# Reshaping a nanobody interface against a Chitinophagaceae outer membrane protein

The target is an outer membrane protein with a beta-barrel domain, from Chitinophagaceae: MKSVFLLSFFTLSVTLSYGQKESEPPIAELGAAINKGLKDGSFSYGPNLGIEFTPIDEWLEIEMDLTPLTDGHSTEWTFDVLFKKPFTLSEKFEFMAGIGPEFSYSKADNTTIGLEIAGDFMYWPFKTKKWGLYLEPDYDIDFAKGNNQSIGLSGGVLIPFR

The starting binder is a nanobody (VHH): QVQLVESGGGLVQAGGSLRLSCAASRSVRRILRMGWYRQAPGKQRELVADIGIDGTTNYADSVKGRFTIARDNAKNTAYLQMNSLKPEDTAVYYCNAESGRYEIEDLWGQGTQVTVSS

Structure prediction before any mutation:
Amino acid sequence: MKSVFLLSFFTLSVTLSYGQKESEPPIAELGAAINKGLKDGSFSYGPNLGIEFTPIDEWLEIEMDLTPLTDGHSTEWTFDVLFKKPFTLSEKFEFMAGIGPEFSYSKADNTTIGLEIAGDFMYWPFKTKKWGLYLEPDYDIDFAKGNNQSIGLSGGVLIPFR
Amino acid sequence: QVQLVESGGGLVQAGGSLRLSCAASRSVRRILRMGWYRQAPGKQRELVADIGIDGTTNYADSVKGRFTIARDNAKNTAYLQMNSLKPEDTAVYYCNAESGRYEIEDLWGQGTQVTVSS
């Protein structure tokens, strides 16, 4: 019974959406990040690697990022999953606001969990959108480290998988 | 399947006004630009006016000051107000929409006749 309903739903959706794409392609993010602790003034930097999916067009983007951050002496690996709401501002410029869990690993603190809030500014110089640029300020709270707060900035290139 | 529904055409005397509407199906995602092209018998299709999601407008020189384009992003609908119509405005008017986010698709309406009599 559930399969018949799902098949009927897909059949109707295809009929109503003929000639229209069902989802946008995934996007790779390749760039760099910096981070500053708000209480201790610590500063770290490193590469940022990410992938973004569009499960609900116009309403939800899901982004997963891996960001090893170093201060020159030790490295903290961060992995976050952000749930973002996209806003199309112009033909070339998009903004997304997002929130989600952040998992951090370092030798000193082991694995910790936190929360990230981010804005994501995306610029697409070409109408074909074969590649773009991103700039993503963020705010983080690490719950296992006494609610340490930090701000960060990442930026780089966007490459859709076609 | 029909993705753009056009309305508002017809016959009008010179100096009169018409308002065209173009409503996109709710299944049409992210309309970056909407607008109208027109084609008179024996002529090539030409841009009349278009409007971007940010409200930026573009008009053909022959219609500036007489035509005004607007859009309601919440309703996926664009409107072309045509004032001070002239016989040379007689044509089939086609709605066009650029839809999508990273993969852009051009959509076209079926066309609506506008006839301006002397």
């Amino acid at each position: 019974m559930k399969s018949v309903f799902l098949l009927s739903f897909f059949t109707l959706s295809v009929t109503l959406s003929y000639g229209q794409k069902e989802s946008e392609p995934p996007i790779a993010e390749l760039g760099a990040a910096i981070n500053k602790g708000l209480k201790d003034g610590s500063f770290s930097y490193g590469p940022n690697l990410g992938i973004e999916f569009t499960p609900i067009d116009e309403w939800l983007e899901i982004e997963m990022d891996l960001t090893p951050l170093t201060d020159g002496h030790s490295t903290e690996w961060t992995f976050d999953v952000l749930f973002k709401k996209p806003f199309t501002l112009s033909e070339k410029f998009e903004f997304m606001a997002g929130i989600g869990p952040e998992f951090s690993y370092s030798k000193a603190d082991n694995t910790t969990i936190g929360l990230e809030i981010a804005g994501d500014f995306m610029y697409w110089p070409f109408k074909t959108k074969k590649w773009g640029l991103y700039l993503e300020p963020d705010y983080d709270i690490d719950f296992a480290k006494g609610n340490n707060q930090s701000i960060g900035l990442s930026g780089g290139v966007l490459i859709p998988f076609r | 399947q029909v993705q753009l529904v056009e309305s508002g055409g017809g016959l009008v005397q010179a100096g009169g006004s018409l308002r065209l509407s173009c409503a996109a199906s709710r299944s049409v995602r992210r309309i970056l630009r909407m607008g109208w092209y027109r084609q008179a018998p024996g002529k090539q299709r030409e841009l009349v006016a278009d409007i971007g999601i940010d409200g930026t407008t573009n008009y053909a020189d022959s219609v500036k000051g007489r035509f005004t384009i607007a859009r309601d992003n919440a309703k996926n609908t664009a409107y072309l107000q045509m004032n001070s119509l002239k016989p040379e405005d007689t044509a089939v008017y086609y709605c066009n929409a650029e839809s999508g986010r990273y993969e852009i698709e051009d959509l076209w309406g079926q066309g609506t006749q506008v006839t301006v009599s002397s």

The site spans strands and loops of the target. Acidic residues, including Glu24, Asp57, Glu58, Glu61, Glu91 and Glu94, accompany a nonpolar patch at Pro25, Ile27 and Trp124. The nanobody meets them with Arg29, Arg30 and Arg33 in CDR1 and Arg101 and Tyr102 in CDR3, while CDR2 rests against target Thr88 and Ser90.

All structures and outcomes here are computed, so the rankings reflect predictions rather than measured affinities. Numbering runs sequentially along each chain, without an antibody scheme, and every replacement is in the binder.

## 1. S27G and I53F

With S27G in CDR1 and I53F in CDR2, predicted binding is improved. Position 27 has no lasting target contact before or after, and Phe53 keeps the isoleucine's packing on target Thr88 but loses Ser90. Binder Arg29 gains packing along target Glu22, Ser23 and Glu24, while binder Arg30 loses its salt bridge to Asp57. Glycine may let CDR1 settle differently, but this design cannot separate the two replacements. Both enter the parent sequence, the best design so far.

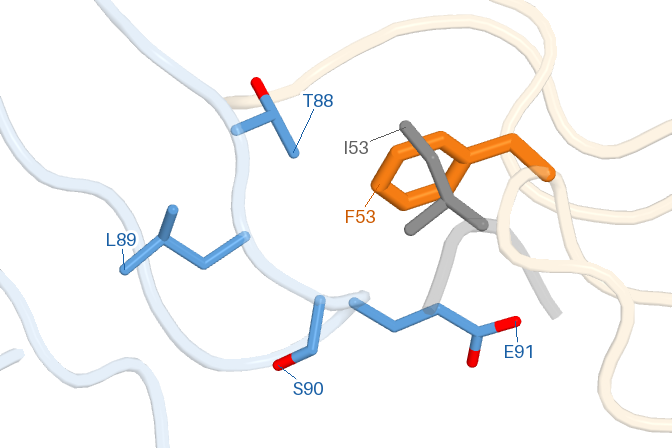
I53F beside target Thr88 and Ser90, with the old side chain gray, the new one orange and target residues blue. Each close-up shows one of several predicted models, with close polar atoms joined by dashes; the text counts only contacts that most of the models share.

## 2. R29P

Predicted affinity falls sharply with R29P. Arg29 lies along target Glu22 to Glu24 and Asp57, forming a salt bridge with Glu24. The proline design has no reliable pose, so its contacts are unknown. Losing a long cationic side chain probably matters on this acidic surface.

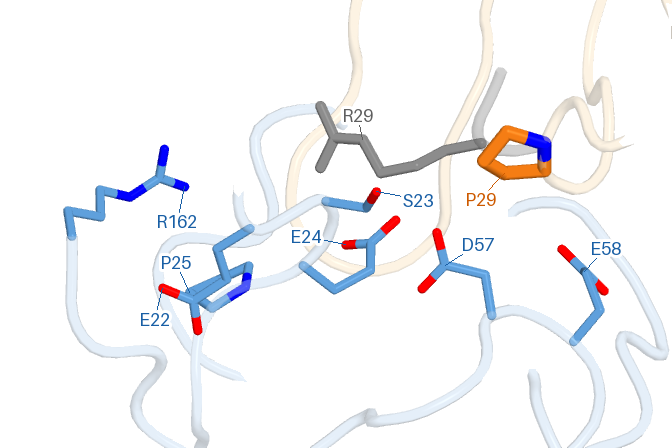
R29P near target Glu22, Ser23, Glu24 and Asp57.

## 3. R30N

R30N ranks worse than the parent sequence. Asparagine gives up the salt bridge to target Glu58, yet still packs there and hydrogen bonds with Asp57 and Glu58. The cost may lie next door, where binder Arg29 loses its packing on target Glu22 to Glu24.

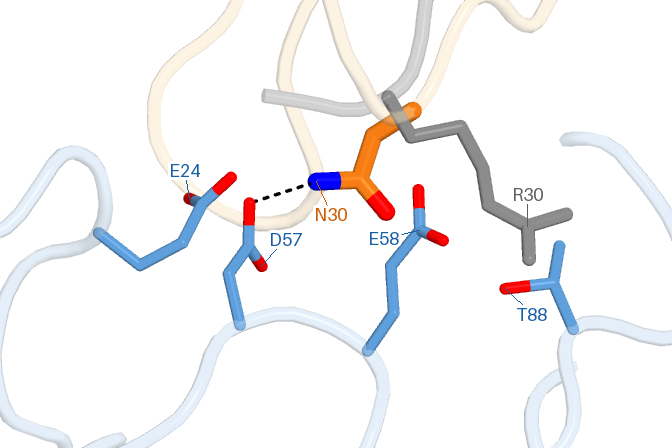
R30N beside target Asp57 and Glu58.

## 4. R29Q

R29Q comes out far behind in the prediction. Glutamine is polar and spares the backbone proline's constraint, but the binder again cannot be placed with confidence. Together, the two replacements suggest that arginine's charge and reach toward target Glu24 are what count.

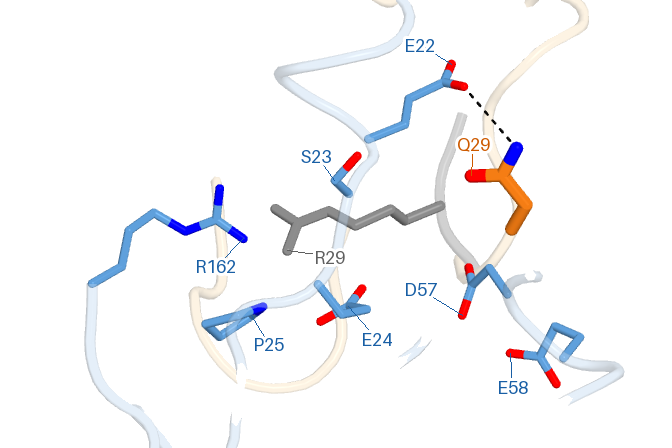
R29Q near target Glu22, Glu24 and Asp57.

## 5. Y102A

Y102A is expected to reduce affinity greatly. In the parent sequence, Tyr102 packs against target Glu24, Pro25, Ile27, Glu94 and Trp124, and hydrogen bonds to Glu61 and Glu94. Alanine keeps the backbone hydrogen bond to Glu24 and touches Pro25, Ile27 and Pro160, but loses Trp124, Glu61 and Glu94. A methyl group seems too small to span this mixed surface.

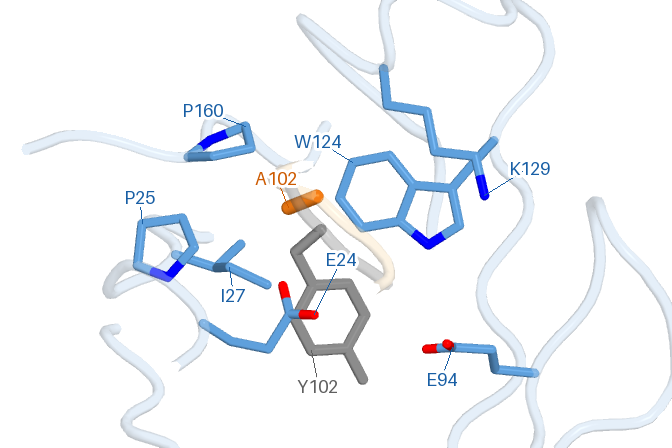
Y102A among target Pro25, Ile27, Glu94 and Trp124.

## 6. F53G

Predicted binding is reduced by F53G. Without a side chain, this CDR2 position no longer rests on target Thr88, and binder Glu98 also loses its packing on target Lys127. Nonpolar contact with the threonine appears worth having.

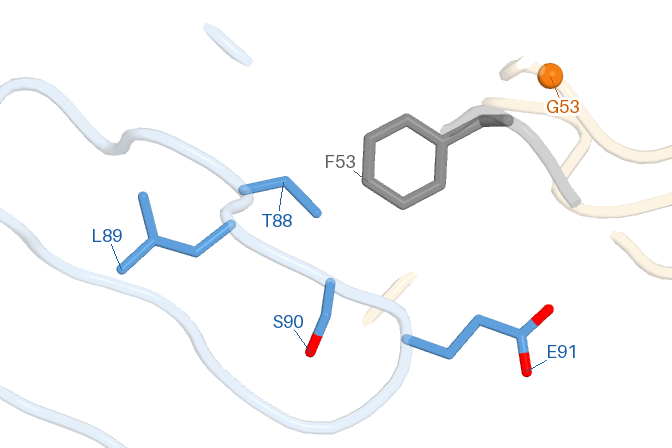
F53G beside target Thr88 and Ser90.

## 7. F53H

The F53H design ranks worse. Histidine retains a ring but makes no persistent contact with target Thr88, and binder Glu98 again stops packing against target Lys127. I read this as a preference for hydrophobicity over ring shape alone.

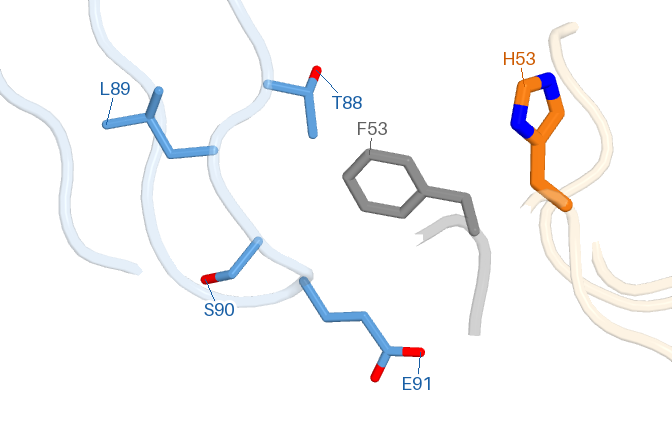
F53H alongside target Thr88 to Glu91.

## 8. F53K and R101F

Combining F53K with R101F makes predicted affinity fall steeply, and no trustworthy pose emerges. In the parent sequence, Arg101 forms salt bridges with target Asp57, Glu61 and Glu94, which phenylalanine cannot do. Lysine meanwhile puts a charge where Phe53 meets target Thr88. Losing the salt bridges is a plausible cause, but neither replacement is isolated.

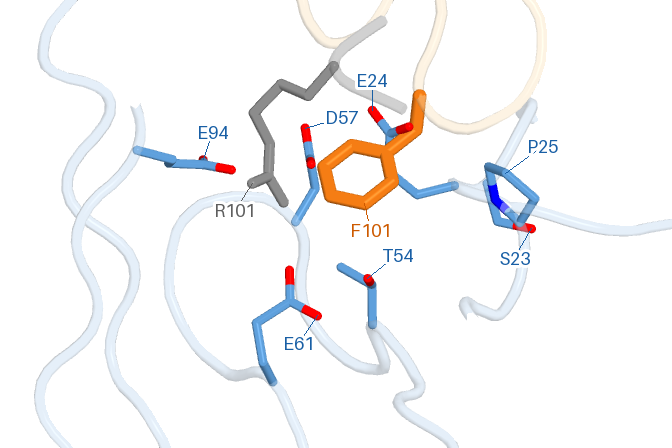
R101F, laid onto the earlier design's pose, near target Asp57, Glu61 and Glu94.

## 9. L32N

L32N leaves predicted binding essentially unchanged. Leu32 in CDR1 only grazes target Glu91 and Lys129, so there is probably little to lose when asparagine makes no steady contact. Binder Arg30 also loses its salt bridge to target Glu58, without evident net cost. The parent sequence keeps leucine.

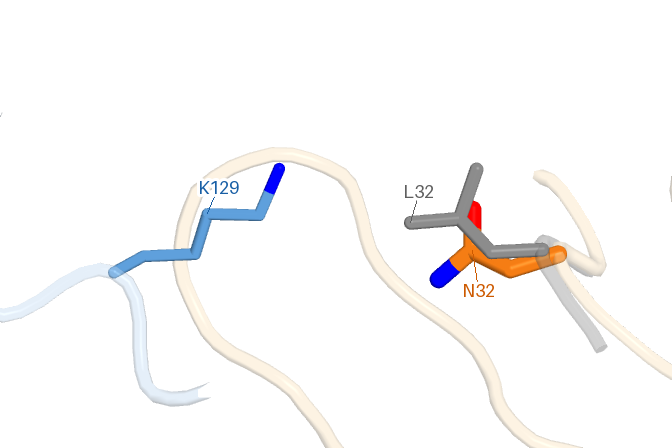
L32N near target Lys129.

## 10. G27E

With G27E, the design ranks about level with the parent sequence. Glycine has no regular partner and glutamate merely brushes target Lys21, consistent with a position at the rim of the interface. Gly27 stays.

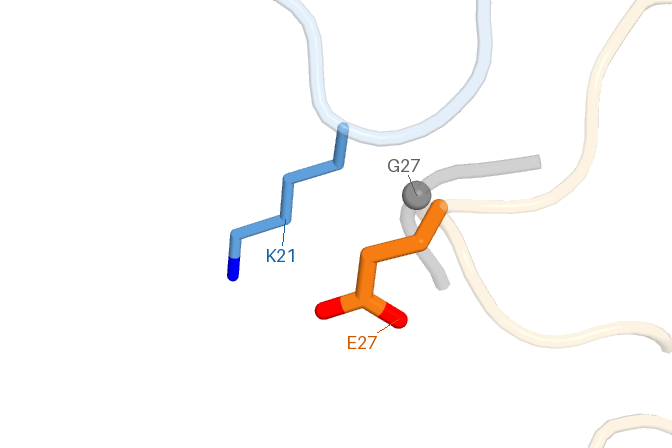
G27E near target Lys21.

## 11. R33L

R33L comes out behind in the prediction. Arg33 packs against target Glu91 and pairs with its charge, whereas leucine scarcely reaches Glu91 or Lys127. The missing salt bridge is the likely reason.

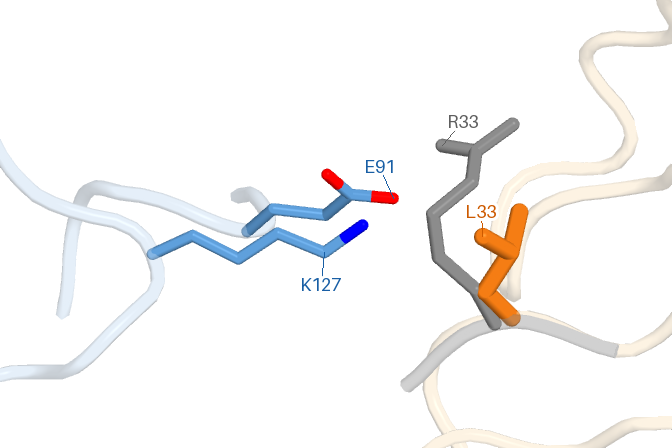
R33L with target Glu91 and Lys127.

## 12. R33Q and Y102D

Predicted binding is strongly reduced when R33Q and Y102D come together, and the pose is too uncertain to read. Glutamine removes the charge that pairs with target Glu91, while aspartate replaces the ring on target Pro25, Ile27 and Trp124 with a short acid. Either or both could be responsible.

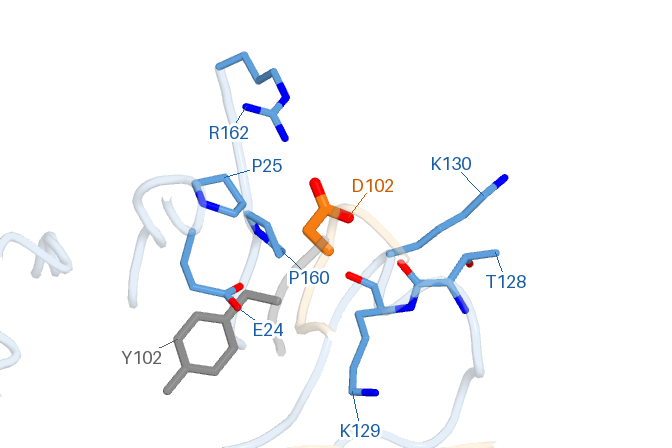
Y102D near target Glu24, Pro25, Lys129 and Arg162.

## 13. E98D and Y102F

The CDR3 pair E98D and Y102F ranks far worse, with no dependable placement of the binder. Both look conservative, but aspartate shortens the side chain that forms a salt bridge with target Lys127, and phenylalanine lacks the hydroxyl for hydrogen bonding to target Glu61 and Glu94. Their shares of the loss cannot be separated.

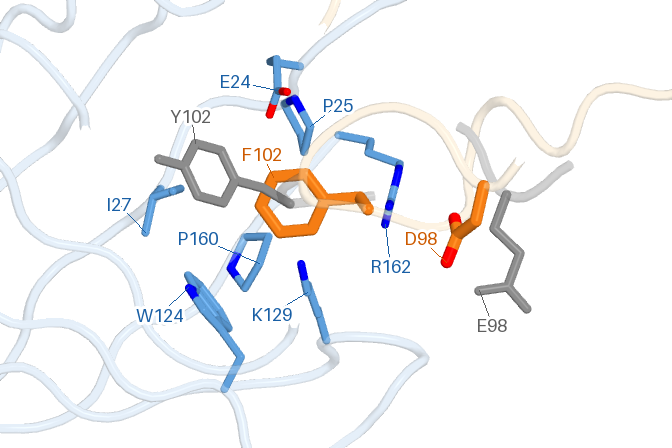
Y102F and E98D with target Pro25, Ile27, Trp124 and Lys129.

## 14. R30T

Predicted affinity rises with R30T. Threonine keeps the backbone hydrogen bond to target Asp57 and the packing on Glu58, and exchanges the Glu58 salt bridge for a hydrogen bond. Binder Asp54 also regains contact with target Ser90. Charge is apparently dispensable here, and since asparagine ranks worse, threonine's compact, branched shape may be what suits the loop. Thr30 joins Gly27 and Phe53 in the parent sequence.

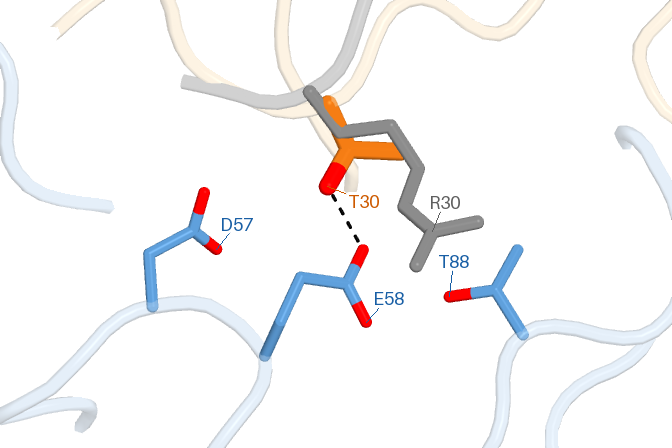
R30T beside target Asp57, Glu58 and Thr88.

## 15. F53I

F53I, which restores the starting residue, is expected to enhance affinity and is kept. Isoleucine packs against both target Thr88 and Ser90, where phenylalanine meets only Thr88, and binder Arg101 gains contact with target Pro86. The branched aliphatic side chain seems the better fit. This points to S27G as the helpful replacement in the first design, although position 30 now differs.

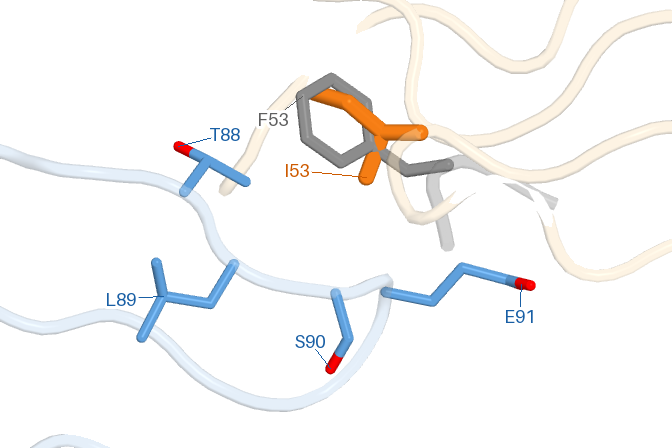
F53I beside target Thr88 and Ser90.

## What this target wants from a binder

The best design carries S27G and R30T, has a confidently predicted interface and ranks far better than the start: QVQLVESGGGLVQAGGSLRLSCAASRGVRTILRMGWYRQAPGKQRELVADIGIDGTTNYADSVKGRFTIARDNAKNTAYLQMNSLKPEDTAVYYCNAESGRYEIEDLWGQGTQVTVSS

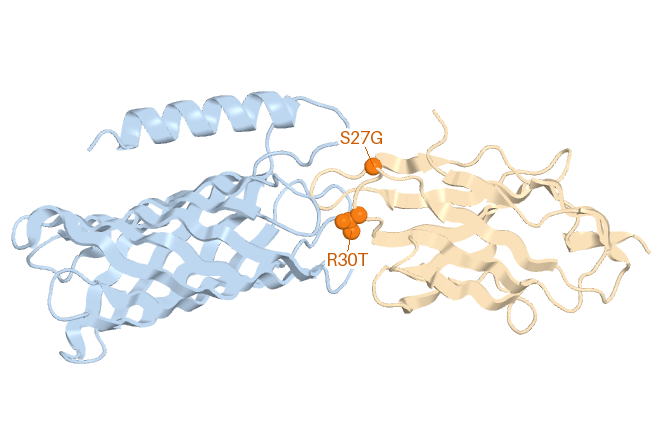
The final complex, with the target pale blue, the binder pale orange and side chains that differ from the start as orange spheres.

The predictions favor arginines placed against particular target acids: binder Arg29 at Glu24, Arg33 at Glu91, and Arg101 among Asp57, Glu61 and Glu94. They also favor tyrosine at binder position 102, covering target Pro25, Ile27 and Trp124 while hydrogen bonding to Glu94. Binder Glu98 supplies a partner for target Lys127. The cases for Arg101, Glu98 and the tyrosine hydroxyl rest only on modelled contacts and paired replacements.

Around that core, the binder ranks best with threonine at 30, a branched hydrophobic side chain at 53 and probably glycine rather than serine at 27. Glutamate at 27 and asparagine at 32 are tolerated. The predictions argue against neutralizing Arg29 or Arg33, stripping the ring from Tyr102, placing asparagine at 30, or making position 53 tiny or polar.